The target was a reverse transcriptase-like protein from Aerococcaceae, with this sequence: MLKIYIDAAFQSKTRTAGLAIIINDDGQQTPYKIRIEDVYDNHQAEFFALDQVLKLLEVNEQLDETLFIHSDSKIVVQSVQKSYVKEEHYREILKRILMRLEKAPLAFIKWIPEKENRGADQLAKQALHQQGKLMSWIE

The starting binder was an 86-residue minibinder: NEEEEEEKEGVKNFIKIVIKLFLESKNIKEINLFLDKVIIAAKEGGDDEIIQLAFKLKKLLKYLEGKDKKDIEKELKRVFNFYMED

Here is the predicted structure of the unmutated complex.
């Protein structure tokens, strides 16, 4: 069973984002930070964080684990629940997310308030400002 | 806001009913029939979160088919705890 927290920090002037992933495996937490460029907005960055954690889990052969995913992005959570998003800039990312979730039968996602996601928020800001060791984007 | 709190309570109440039904009957078939009724009712009300959770629970129960009832109860309690958090 994995407890997962994701977040993103977006800088509009540079159109850059820091992505944060925290995976808790039986009380052992592993943080991941990714910095990306050419990001449309803060919402797209949040979709990228979910996309990247699912790719990370796929590479590690963990998509069949029990996954409890926490996000403070209502649009990400609602878009996954509806299998649909109106905004064209999120459509392709959501399609990739949904395709991987079909391989994750025991994955559940829920929304949480920002105040309950402070660890991931700090990691996302660190990634945006290139603090510490960064993970490379997973293709 | 009051609408967001009502939606949260709706999901929590739904999960409580599912786990209670399993603990009382220990019968996956009865839970699946209940979930089918919930999907129909939720579609009429446009409650996408309940619809998707009901479908996800049906997938979970299908994945757990053939496991002993203690293991099924354990997995349902994990899902219950996830949605009852915070």
């Amino acid at each position: 069973m994995l407890k997962i927290y994701i977040d993103a920090a977006f800088q509009s002037k540079t159109r850059t984002a820091g992505l944060a992933i925290i995976i808790n495996d039986d009380g052992q937490q592993t943080p991941y930070k990714i910095r990306i460029e050419d990001v449309y907005d803060n919402h797209q960055a949040e979709f990228f964080a979910l996309d990247q954690v699912l790719k990370l889990l796929e590479v590690n052969e963990q998509l069949d684990e029990t996954l409890f995913i926490h996000s403070d992005s209502k649009i990400v959570v609602q878009s996954v629940q509806k299998s649909y998003v109106k905004e064209e800039h999120y459509r392709e990312i959501l399609k990739r997310i949904l395709m991987r979730l079909e391989k994750a039968p025991l994955a559940f996602i829920k929304w949480i308030p920002e105040k309950e996601n402070r660890g991931a928020d700090q990691l996302a800001k660190q990634a945006l400002h290139q603090q510490g060791k960064l993970m490379s984007w997973i293709e | 806001n009051e609408e967001e709190e009502e939606e949260k309570e709706g999901v929590k109440n739904f999960i409580k009913i599912v786990i209670k039904l399993f603990l009382e009957s220990k019968n996956i078939k009865e839970i699946n029939l209940f979930l089918d009724k919930v999907i129909i009712a939720a579609k009429e009300g446009g409650d996408d979160e309940i619809i998707q959770l009901a479908f996800k629970l049906k997938k979970l129960l299908k994945y757990l088919e053939g496991k002993d009832k203690k293991d099924i109860e354990k997995e349902l309690k994990r899902v219950f705890n996830f949605y009852m958090e915070d």

The site on the target centered on strands carrying F68, H70, F108 and K110. Nearby lay a loop with P105 and L106, and helices with K74, Q81, K82 and E102. The binder laid its third and fourth helices across this surface, while E4 in its first helix and E85 in its tail formed salt bridges with target lysines. All the structures and binding changes described here came from computation, and none was observed in an experiment. Each design was made from the best one so far, which we'll call the parent, and compared with it.

The first change, Y63->W in the binder's third helix, was predicted to be neutral. The tyrosine had rested on the target's P105 and L106, whereas the tryptophan lay against P105 alone. Perhaps its broader ring made up for the lost contact. The starting design remained the parent.

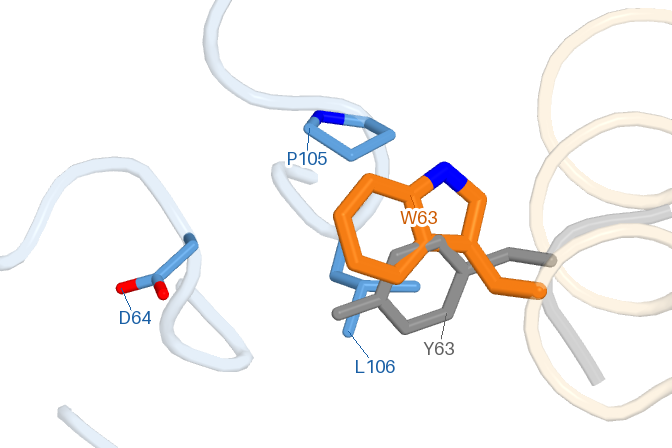
Y63->W near the target's D64, P105 and L106, with the old side chain in gray, the new one in orange and target residues in blue. These views use one predicted model apiece and draw its polar contacts as dashes; some don't hold up in repeat predictions, and the text doesn't count them.

Y83->E, in the fourth helix, was predicted to be strongly deleterious. The tyrosine had packed against the target's F108, and with glutamate the binder had no reliable placement on the target. Putting a charge where two aromatic rings had met was a likely cause.

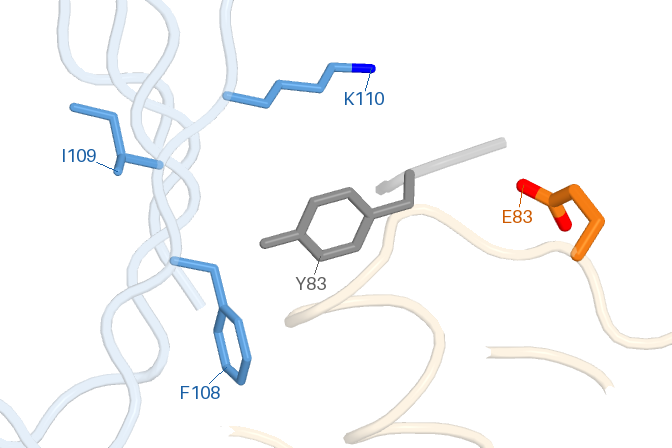
Y83->E, laid onto the parent's pose, with the target's F108, I109 and K110.

With E75->P, also in the fourth helix, the modelled interface deteriorated. The glutamate had only grazed the target's T66, and the proline made no consistent contact. Proline lacks a backbone amide hydrogen and often strains a helix, which may have mattered more than losing so light a touch.

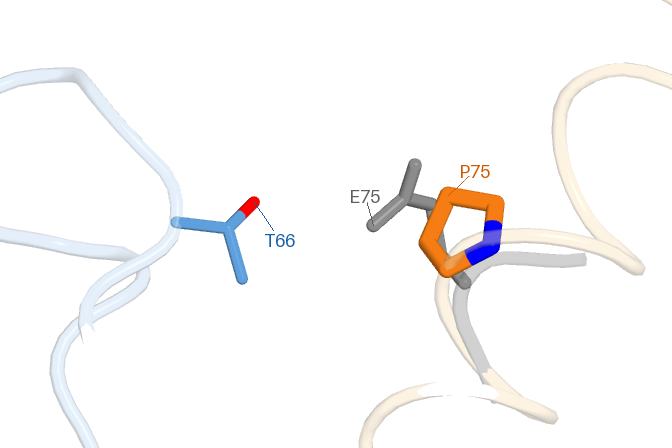
E75->P beside the target's T66.

F82->L was predicted to destabilize the complex severely. The binder's F82 had nestled among the target's F68, H70, F108, I109 and K110, with a backbone hydrogen bond to K110. The leucine design had no dependable pose. Leucine is hydrophobic too, so the inference was that this spot needed the size and flat face of a ring.

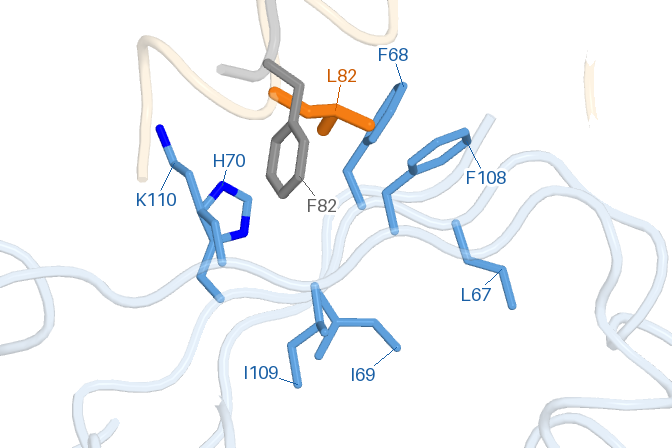
F82->L, laid onto the parent's pose, among the target's F68, H70, F108, K110 and their neighbors.

The design with V79->E was expected to be a much weaker binder. One helical turn before F82, this valine had sat against the target's F68 and F108. With glutamate, the binding arrangement became uncertain, probably because a carboxylate pressed against those rings would lose its water and gain no polar partner.

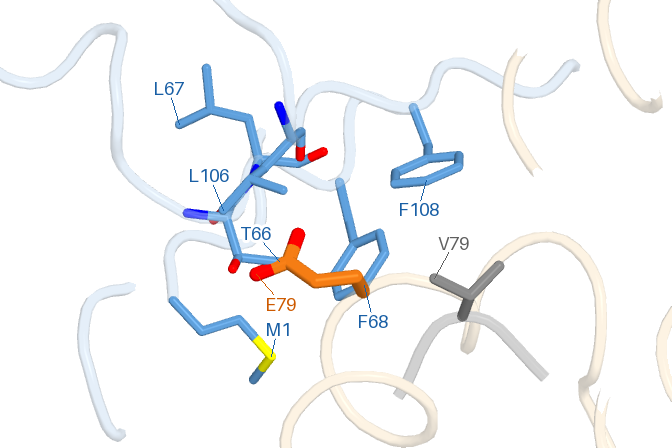
V79->E, laid onto the parent's pose, with target residues including F68, L106 and F108.

In the third helix, Q52->K was predicted to be deleterious. The glutamine had packed on the target's Q81. The lysine kept that contact, reached the target's K82 and hydrogen bonded to its S83. Elsewhere, though, the binder's E49 lost its hydrogen bond to Q81, and the binder's K8 came off the target's W111. A longer, positive side chain beside a target lysine may have cost more than the new contacts returned.

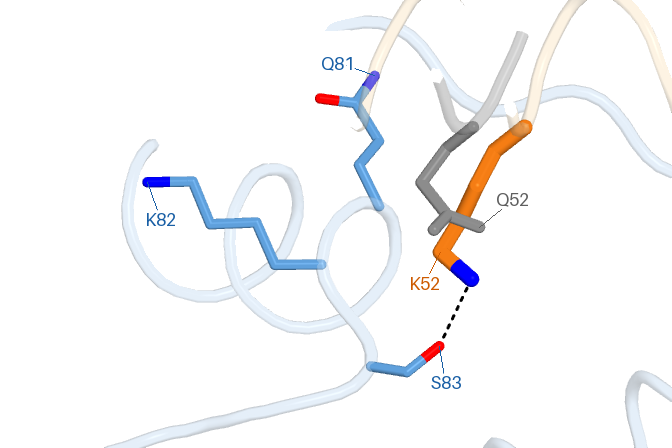
Q52->K beside the target's Q81, K82 and S83.

R78->Q, in the fourth helix, left the modelled interface about as good as before. Like the arginine, the glutamine lay against the target's M1 and F68, although the binder's K59 lost its salt bridge to the target's E102. The positive charge at 78 seemed dispensable. The parent stayed the same.

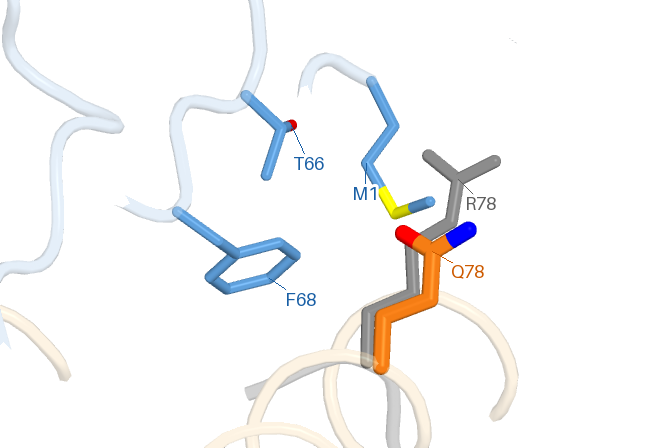
R78->Q with the target's M1, T66 and F68.

At the same position, R78->I was predicted to be highly deleterious. The arginine's packing on the target's M1 and F68 gave way to a complex with no trustworthy pose. Those nonpolar neighbors might have seemed to invite isoleucine, but its stiff branch close to the backbone may have fitted poorly where a flexible chain had been.

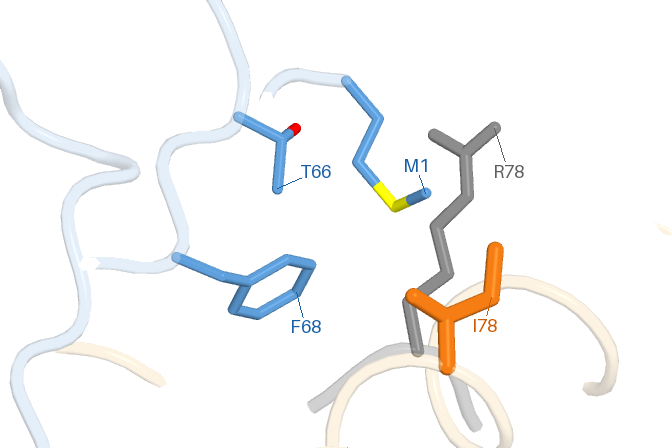
R78->I with the target's M1, T66 and F68.

Y83->V was expected to give a far weaker binder. Valine kept the position nonpolar, yet the model could not place the binder with confidence. Taken with the glutamate result, this suggested that meeting the target's F108 from here required the reach or aromatic surface of tyrosine.

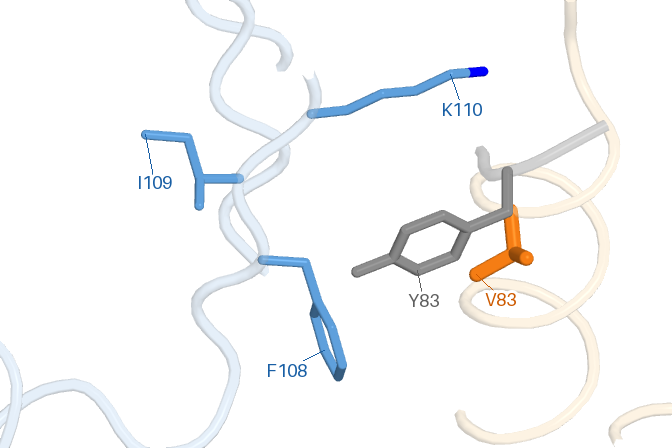
Y83->V near the target's F108, I109 and K110.

R78->D was predicted to be neutral. Aspartate still touched the target's M1 and F68, while the binder's K8 lost contact with the target's W111. Even a short side chain of opposite charge was tolerated, so neither length nor charge appeared decisive. We still had the starting design as parent.

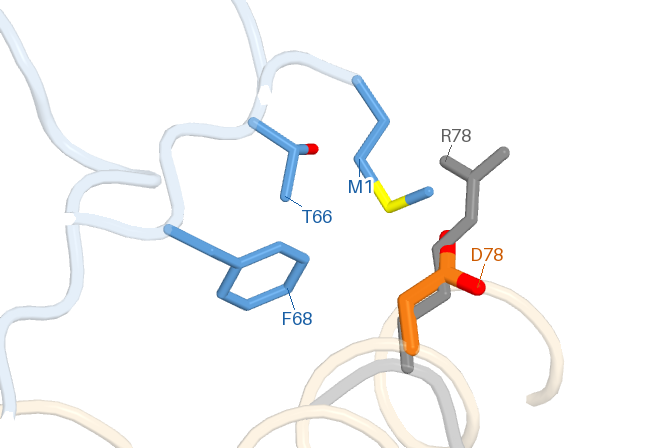
R78->D with the target's M1, T66 and F68.

D48->N, in the third helix, was predicted to destabilize the complex. The aspartate had leaned on the target's K82, and the asparagine held no steady contact. The two side chains are nearly the same shape, which pointed to attraction between the negative charge and the lysine, even though no salt bridge was modelled.

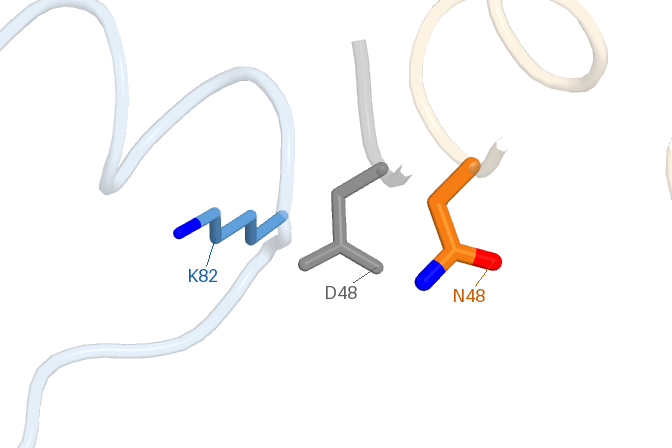
D48->N beside the target's K82.

The modelled interface deteriorated with R78->F. Phenylalanine preserved the packing on the target's M1 and F68. The binder's K59 lost its salt bridge to the target's E102, but that had also happened with the neutral glutamine change, so the contacts did not explain the difference. Across the variants, position 78 seemed to prefer polar side chains, perhaps because it stayed partly exposed to water.

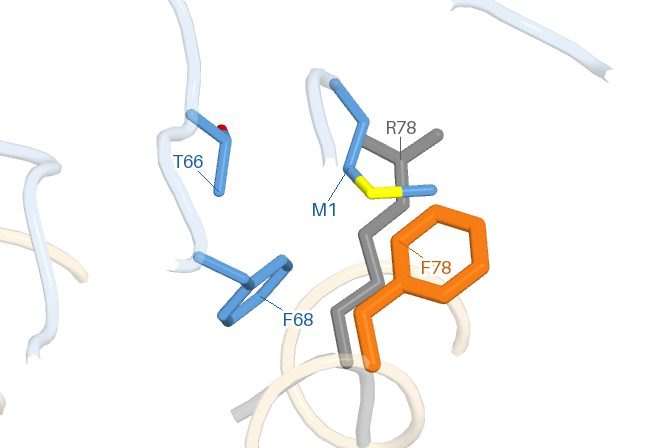
R78->F with the target's M1, T66 and F68.

V79->A was predicted to destabilize the complex greatly. Where valine had touched the target's F68 and F108, alanine offered only a methyl group, and no convincing pose emerged. Alanine suits a helix and brings no charge, so the likely problem was unfilled space against the rings. Together with the glutamate result, this argued for nonpolar bulk at 79.

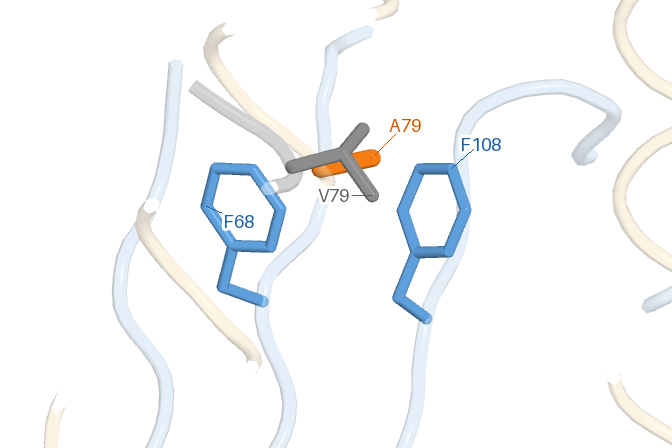
V79->A with the target's F68 and F108.

With K56->R, in the third helix, the design was expected to be a much stronger binder. The lysine had hydrogen bonded to the target's backbone at A104 and A107 and packed on A107 and F108. Arginine gave up the packing on A107 but kept the rest, and added a hydrogen bond to the backbone of L101. The binder's L57 also came onto the target's F108, while its K8 left the target's W111. Arginine's flat guanidinium group spreads hydrogen bond donors more widely than lysine's amine, which plausibly suited this cluster of backbone carbonyls. This design became the parent.

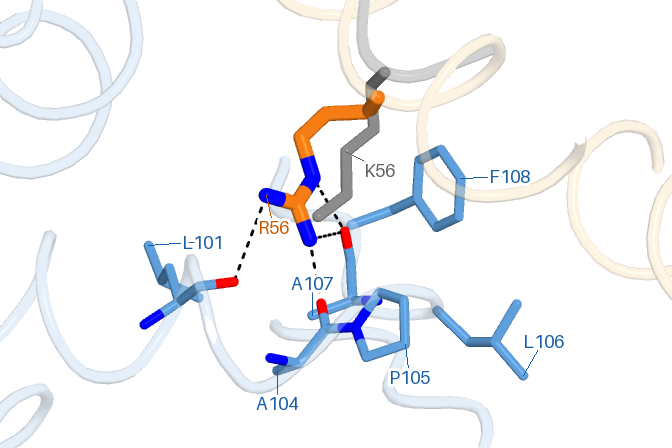
K56->R with the target's L101, A104, P105, L106, A107 and F108.

D86->N, at the binder's C-terminus, was predicted to be deleterious. The aspartate had just brushed the target's E116, and the asparagine made similarly faint contact with K110, I112 and E116. Such marginal contacts offered no clear explanation.

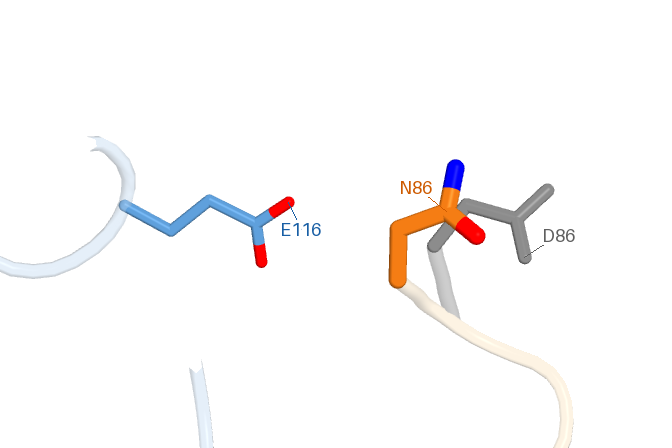
D86->N near the target's E116.

With D48->M, the modelled interface deteriorated sharply. Methionine still packed on the target's K82, and the binder's R56 gained packing on the target's A107. However, the binder's Y63 lost the target's P105, and its E85 lost the hydrogen bond to the target's H70. Both replacements at 48 had removed the negative charge, which supported the idea that simply touching K82 was not enough.

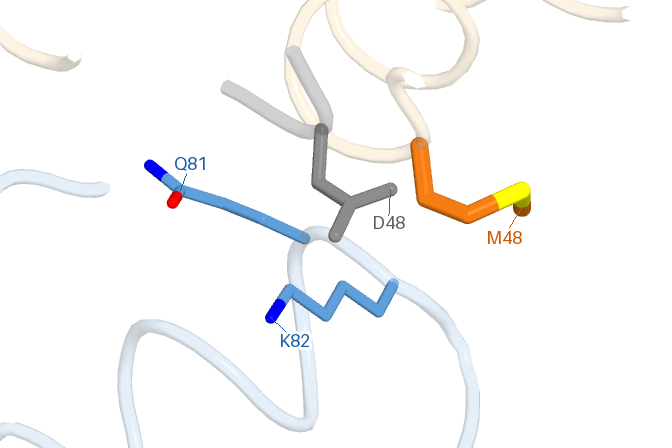
D48->M beside the target's Q81 and K82.

Q52->N was predicted to be beneficial. Asparagine packed on the target's Q81 just as glutamine had, so the contacts did not account for the gain. Given the earlier lysine result, a compact, uncharged amide may have fitted this edge of the site more comfortably. The change was kept.

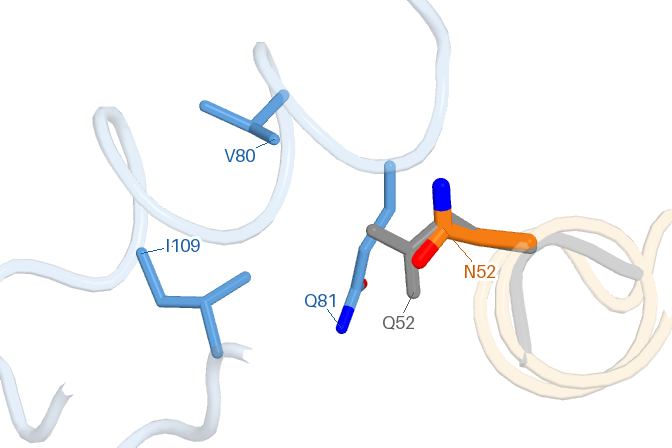
Q52->N with the target's V80, Q81 and I109.

That design, carrying K56->R and Q52->N, was the best overall, and it was expected to be a much stronger binder than the starting one. Its sequence was: NEEEEEEKEGVKNFIKIVIKLFLESKNIKEINLFLDKVIIAAKEGGDDEIINLAFRLKKLLKYLEGKDKKDIEKELKRVFNFYMED

Its interface was modelled with confidence. The binder's L53, R56, L57, L60, V79, F82 and Y83 gathered around the target's F108, while its L60, Y63 and L64 covered the target's L106. Salt bridges joined the binder's E4 to the target's K74, its K59 to E102, and its E85 to K3 and K110.

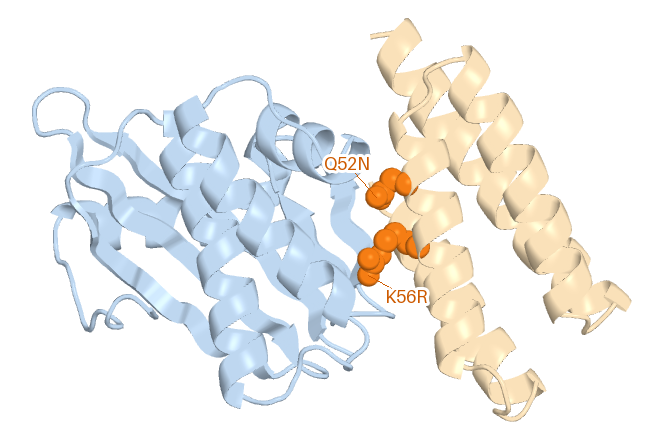
The final complex, with the target in pale blue, the binder in pale orange and the changed side chains, N52 and R56, as orange spheres.

So what did this target want from a binder? The predictions favored close nonpolar packing on its F68 and F108, supplied by valine at binder position 79 and aromatic rings at 82 and 83. Every smaller or charged replacement tried at those positions carried a large predicted cost. They also favored arginine at 56, donating hydrogen bonds to the target's backbone at L101, A104 and A107.

Around that core, the predictions preferred aspartate at 48 near the target's K82, a short neutral amide at 52 against the target's Q81, and aspartate over asparagine at 86. Position 63 accepted either tyrosine or tryptophan, and 78 accepted arginine, glutamine or aspartate. They argued against hydrophobic replacements at 48 and 78, lysine at 52 and proline at 75. Above all, they favored leaving the packing on the target's F68 and F108 intact.